# Designing a minibinder for a Clostridia helix-turn-helix protein

The target is a helix-turn-helix domain-containing protein from Clostridia.

Target sequence: MRTWTKRDPVKNYFPLPNEIYQLGLSHGAIAVYGYLLRIEDRRTYQCHPSYATIGKAVGMSNNTVRKYVQELEERGLIRTERTSIITRDGRKQNGSLLYTILPIQFSIDQFYRRQMDAVDRAKERQRVARRMEQTSV

Starting binder sequence: DIEDILEKEYDEKKKEMRKYSKKMEKYYKAVMSGKITYDELEKDKEYKEFLKEFRKFMKELKKLLKLLKLFQ

The two are predicted to dock like this:
Amino acid sequence: MRTWTKRDPVKNYFPLPNEIYQLGLSHGAIAVYGYLLRIEDRRTYQCHPSYATIGKAVGMSNNTVRKYVQELEERGLIRTERTSIITRDGRKQNGSLLYTILPIQFSIDQFYRRQMDAVDRAKERQRVARRMEQTSV
Amino acid sequence: DIEDILEKEYDEKKKEMRKYSKKMEKYYKAVMSGKITYDELEKDKEYKEFLKEFRKFMKELKKLLKLLKLFQ
Repeated sequence: MRTWTKRDPVKNYFPLPNEIYQLGLSHGAIAVYGYLLRIEDRRTYQCHPSYATIGKAVGMSNNTVRKYVQELEERGLIRTERTSIITRDGRKQNGSLLYTILPIQFSIDQFYRRQMDAVDRAKERQRVARRMEQTSV
Repeated sequence: DIEDILEKEYDEKKKEMRKYSKKMEKYYKAVMSGKITYDELEKDKEYKEFLKEFRKFMKELKKLLKLLKLFQ
């Protein structure tokens, strides 16, 4: 009987966090996040691809990439910073964004805080509804 | 009854979550301010132990939240 490793050794692969599918992210956000993780500098956790570069890699328009980048930042998976470049003729133009990949645990913390806030709001609505029923005389 | 038990457990988990979130915020600020690099944080023994506890707590919290959705 042949035993077969289920995957290649850890060359030419990058890890995706196990928790990524627990955060309620859209499929496109996960695709963009995966590309950013692939290209990050392992020491700084930063990269600076253009929207066009990301879109070419994941099969999306610039506007679609922007939407998913915004989702990732809102959910605490990345931070973005605007950059500027100096053209050859000395003019200042917008550069690509600088991405900082944040530890996934920050997003997990944020996600569950939002879940608990939603529970708290539902409980408050129920308390208000019960009080109104009891005092509707 | 079951709803009272779940509400008490939720309130206890909420207290625990605040403690974890406060500690997580300290790590976040340390990284964002540059006081510690990501590489240093990843290797920090205290942070690794915190993450082990945080993961155990998240599994329990996830179960509780799922149950609460069933009884809403």

All structures and binding changes described here are computational predictions, not experimental observations.

## Along the target's long helix

The first variant is K69R, in the binder's third helix, where the lysine makes no lasting contact with the target. Predicted binding is essentially unchanged. The arginine hydrogen bonds to the target's Q115, but an exposed bond like this probably gains little over bonding to water. The starting binder remains the best design so far.

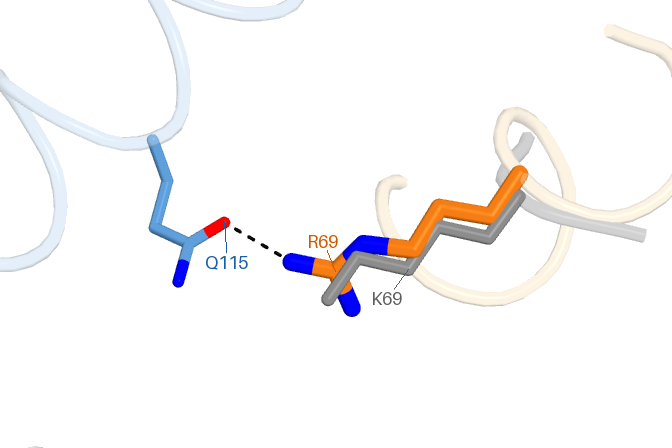
K69R beside Q115, with the old side chain in gray, the new one in orange and target residues in blue. Only one of the repeated predictions is pictured each time, with dashes for its possible hydrogen bonds; some don't hold up in repeat predictions, and the text doesn't count them.

The next variant pairs E7I with K14R in the first helix. E7 forms a salt bridge with the target's K123, while K14 lies against M116 and bridges to D120. The predicted effect is neutral, and neither change is kept. I7 only grazes K123, while R14 retains the lysine's contacts and adds a bridge to D117. The loss and gain may cancel, or both may be minor.

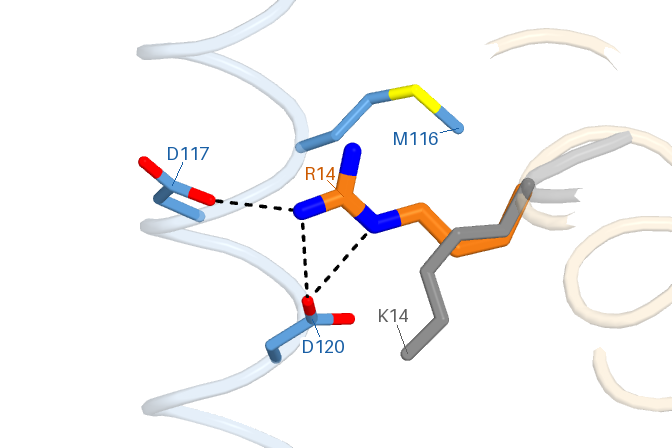
K14R with the target's M116, D117 and D120.

M17I, further along the first helix, replaces a methionine resting on the target's D109 and M116. Predicted binding is weaker. The isoleucine touches Y112, R113 and M116 but leaves D109, and the binder's M24 also loses D109. A rigid, branched side chain may fit this spot less well than flexible methionine.

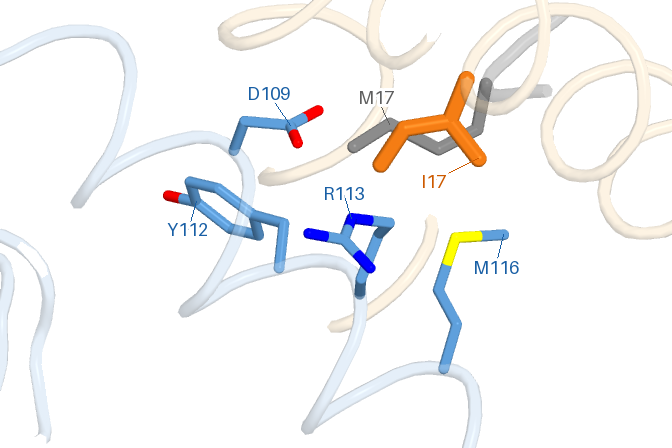
M17I among the target's D109, Y112, R113 and M116.

In the third helix, L61M alters a leucine that sits against the target's Y112 and M116. This variant is predicted to bind more weakly. Methionine only brushes those residues, suggesting that being nonpolar is not enough and that leucine's shape matters.

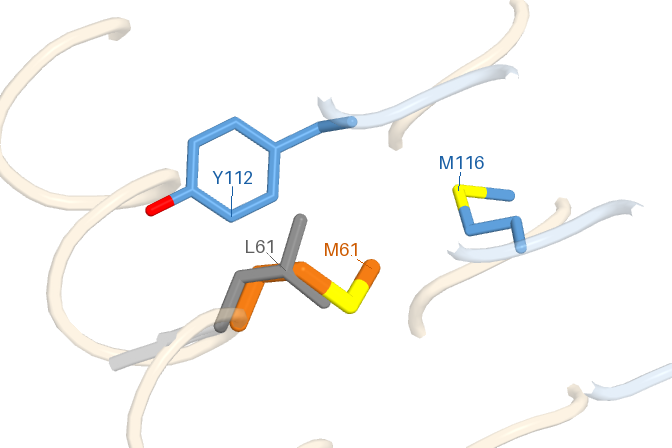
L61M next to the target's Y112 and M116.

## Around F106 and R79

Y28K swaps out a first-helix tyrosine that leans on the target's F106. Predicted binding is stronger, making this the best design so far. The lysine still touches F106, plausibly through its carbon chain. Elsewhere, the binder's M17 gains contact with R113 and its Y38 with L102, while M32 loses L102. A slimmer side chain may let the surfaces settle together differently.

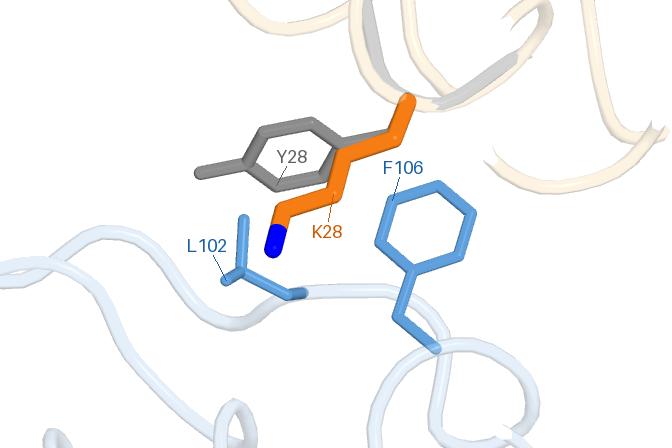
Y28K with the target's L102 and F106.

One turn away, M24K changes a methionine nestled against the target's Q105, F106 and D109. Predicted binding is sharply reduced. The lysine hydrogen bonds to the backbone of Q105 but gives up F106, and the binder's M17 and M32 lose contacts too. Placing a charge in this sheltered spot probably costs much more than the hydrogen bond returns.

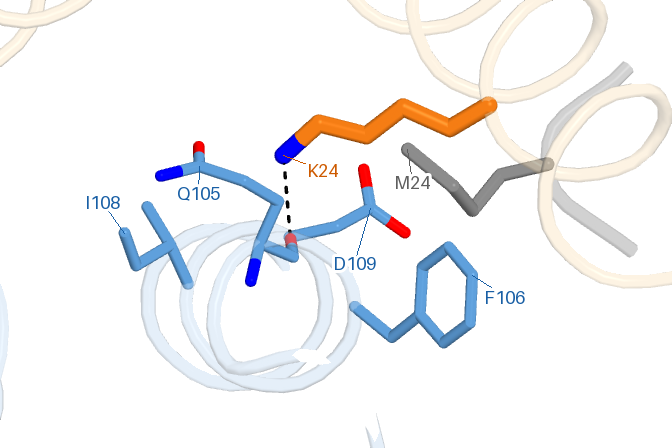
M24K beside the target's Q105, F106, I108 and D109.

M32Q replaces a first-helix methionine that touches the target's R79 and hydrogen bonds to it through the backbone. Predicted binding stays about the same, so M32 remains. Glutamine scarcely reaches R79, which suggests that this contact contributes little.

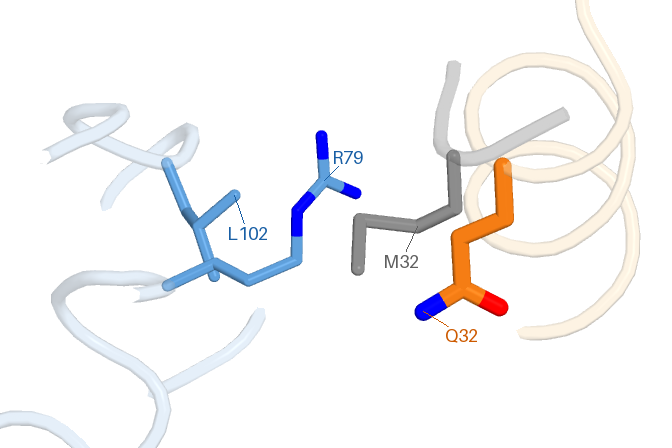
M32Q near the target's R79 and L102.

## The edges near K123 and Y45

D11W puts tryptophan in place of a first-helix aspartate that only skims the target's K123. The predicted effect is negligible, and the change is set aside. The large ring finds no stable partner, so its extra surface apparently goes unused.

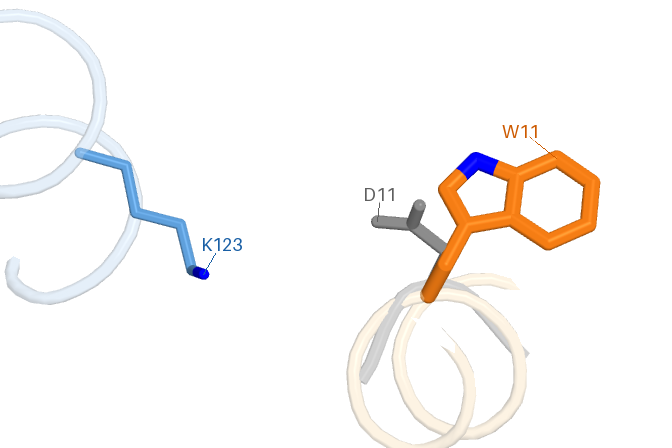
D11W and the target's K123.

In the second helix, E42N alters a glutamate in marginal contact with the target's Y45. Predicted binding is unchanged, and E42 stays. Asparagine engages Y45 just as lightly, as might be expected at the fringe of an interface.

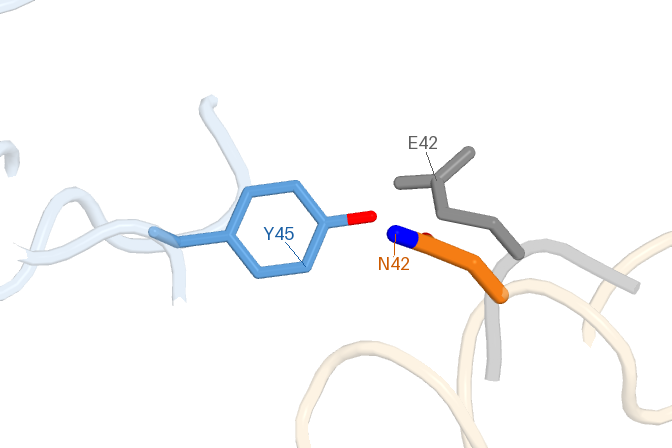
E42N and the target's Y45.

The next variant combines E25D in the first helix with D39R in the second. E25 has no persistent target contact, and D39 hardly meets the target's Y45. The pair is computed to be favorable and joins Y28K in the best design so far.

D25 forms a salt bridge with the target's R113, despite lying near the negative D109. R39 rests against Y45 and hydrogen bonds to it and to the backbone of the target's R42. The binder's V31 also comes into contact with F106. Either new residue could explain the gain, since neither is tested alone.

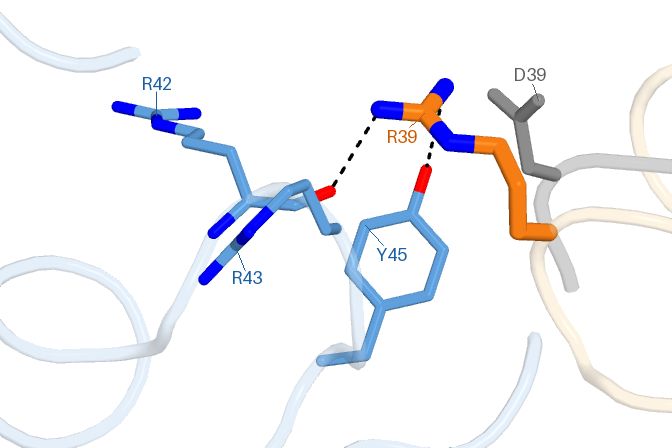
D39R with the target's R42, R43 and Y45.

## The surface from Y45 to D109

M24R and Y38M arrive together. M24 touches the target's Q105, F106 and D109, while Y38, in the second helix, covers Y45, I101, L102 and P103. Predicted binding is much weaker.

R24 bridges to D109 and bonds to the backbone of F106, but sits near the positive R113. M38 keeps only Y45 and P103. The result echoes M24K and fits the idea that position 24 tolerates positive charge poorly, although reduced coverage at 38 could also contribute.

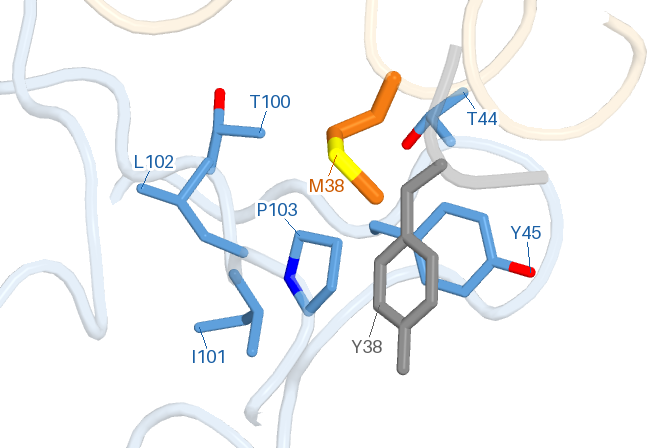
Y38M with the target's T44, Y45, T100, I101, L102 and P103.

F54L shrinks a third-helix phenylalanine that presses against the target's I108 and D109. The predicted effect is strongly negative. Leucine loses both and only grazes Q105, while the binder's M58 also parts from I108. The aromatic ring likely fills a space that leucine cannot.

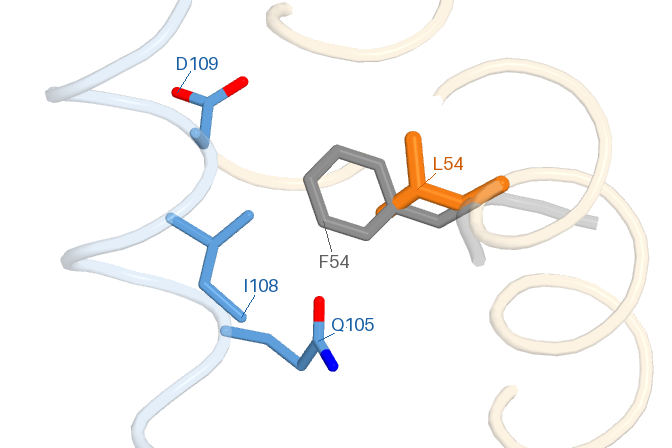
F54L beside the target's Q105, I108 and D109.

K28W puts a large ring where the binder's lysine meets the target's F106. The variant is predicted to bind more weakly. Tryptophan touches both L102 and F106, but the binder's V31 loses F106 and its M17 loses R113. As with the original tyrosine, bulk here may hinder the fit of other residues.

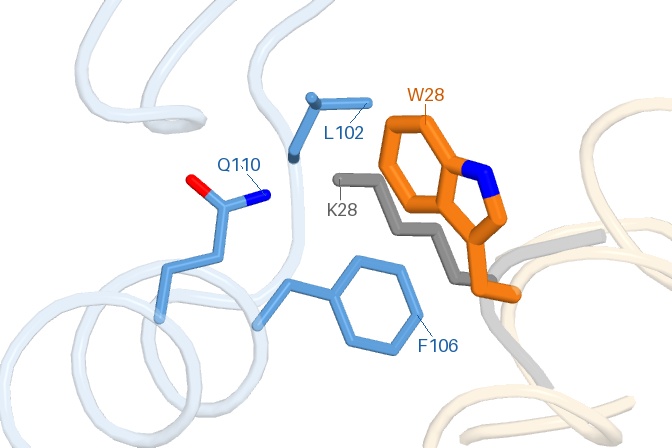
K28W with the target's L102, F106 and Q110.

## From Y112 to K123

L61P replaces the third-helix leucine lying on the target's Y112 and M116. Predicted binding is reduced. Proline makes no lasting target contact, and the binder's M17 and M58 lose some of theirs. Proline can distort a helix, but the weakness it shares with L61M points to the loss of leucine's close fit.

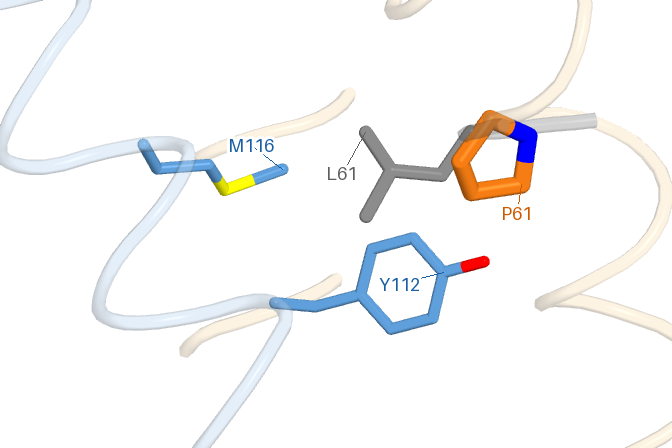
L61P near the target's Y112 and M116.

K14I changes the first-helix lysine that touches the target's M116 and pairs with D120. This is computed to be unfavorable. Isoleucine preserves the M116 contact but cannot form the salt bridge. Since the earlier arginine variant kept that bridge and held level, positive charge seems to matter here.

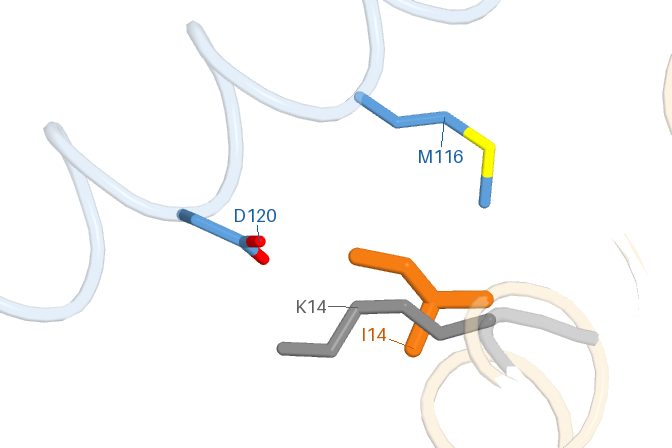
K14I with the target's M116 and D120.

D11S shortens a first-helix aspartate that, in the best design so far, forms a salt bridge with the target's K123. Predicted binding is about the same, and D11 is retained. Serine makes no sustained contact. Together with D11W, this suggests that the bridge to K123 is dispensable.

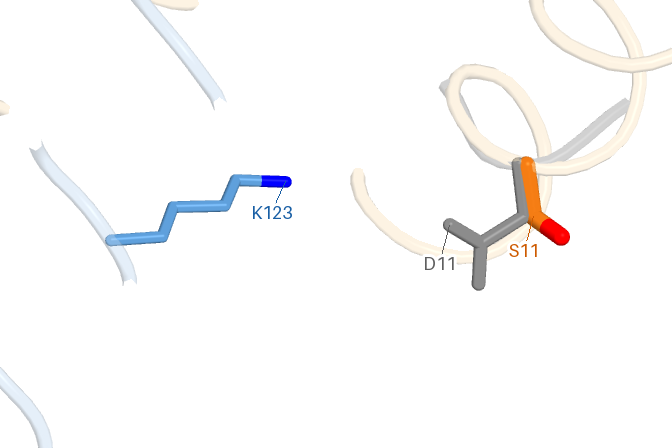
D11S and the target's K123.

L65R introduces a charge where a third-helix leucine rests on the target's Y112. The predicted effect is negative. Arginine still touches Y112 and adds a hydrogen bond to Q115, but the binder's M17 loses Y112 and R113. As with K69R, a bond to Q115 seems worth little, and leucine probably suits the aromatic surface better.

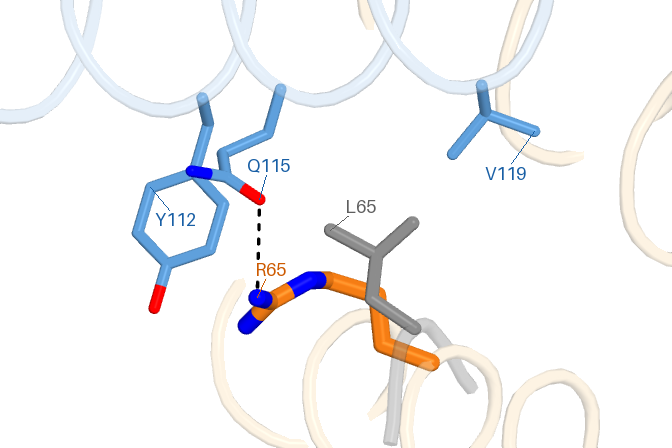
L65R with the target's Y112, Q115 and V119.

## The stretch from I101 to F106

Y38R replaces the second-helix tyrosine spread across the target's Y45, I101, L102 and P103. Predicted binding is improved, and this becomes the best design so far. Arginine keeps all of those contacts and adds hydrogen bonds to the backbone of I101 and L102. Its long chain probably preserves the coverage that methionine lacked, while its tip satisfies backbone carbonyls. The gain comes even though the binder's R39 now lies near the target's positive R43.

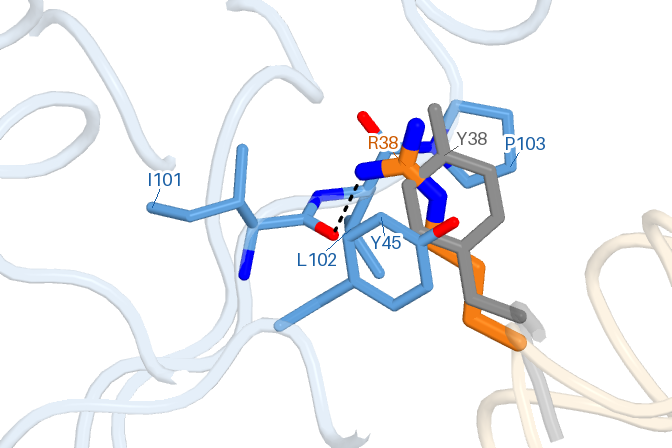
Y38R with the target's Y45, I101, L102 and P103.

K28L offers the target's F106 a leucine in place of the first-helix lysine that touches it. Predicted binding is weaker. Leucine still meets F106, but the binder's V31 loses that contact, as it did with tryptophan. Lysine's unbranched, flexible chain may leave more room than the alternatives, though the contacts do not rule out a role for its charge.

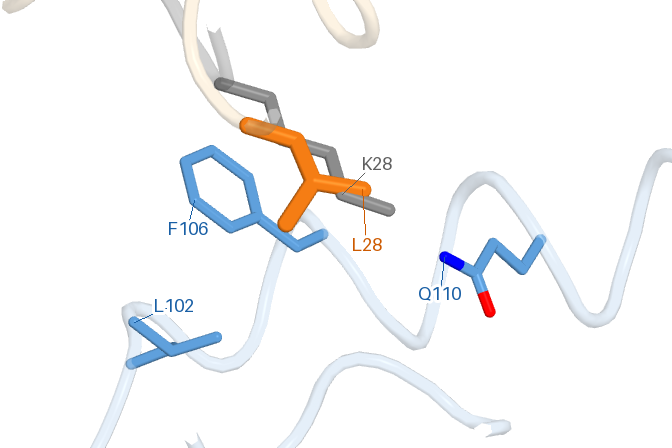
K28L with the target's L102, F106 and Q110.

## What this target wants from a binder

The best design overall carries E25D, Y28K, Y38R and D39R. It is predicted to bind much more tightly than the starting binder, and its interface is modelled with confidence.

Final binder sequence: DIEDILEKEYDEKKKEMRKYSKKMDKYKKAVMSGKITRRELEKDKEYKEFLKEFRKFMKELKKLLKLLKLFQ

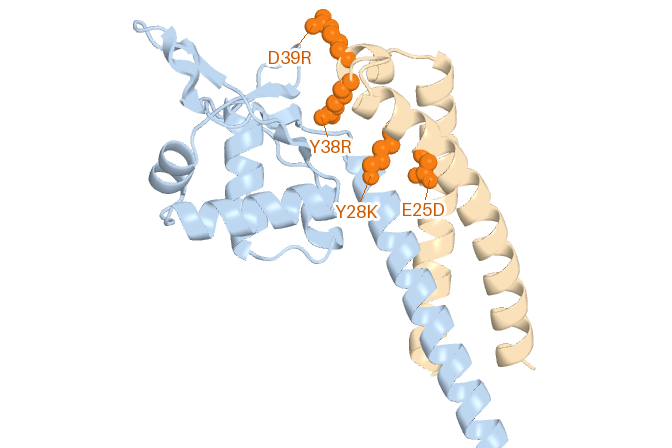
The final complex, with the target in pale blue, the binder in pale orange and side chains that differ from the start as orange spheres.

The predictions favor a closely fitted nonpolar core along the target's helix from Q105 to M116. That means methionine at binder positions 17 and 24, phenylalanine at 54, and leucine at 61 and 65. The binder's Y10, S21 and M58 also contact the target's long helix, but their importance is untested.

Around the core, the predictions favor well-placed charged side chains: a positive residue at 14 facing the target's D120, lysine at 28 beside F106, and arginine at 38 reaching the backbone of I101 and L102. D25 and R39 are supported only as a pair. The changes tried at binder positions 11, 32, 42 and 69 make little predicted difference.

The predictions argue against positive charge at 24 or 65, a smaller side chain at 54, methionine or proline at 61, isoleucine at 14 or 17, and aromatic rings or leucine at 28. New hydrogen bonds appear most useful here when the existing packing survives alongside them.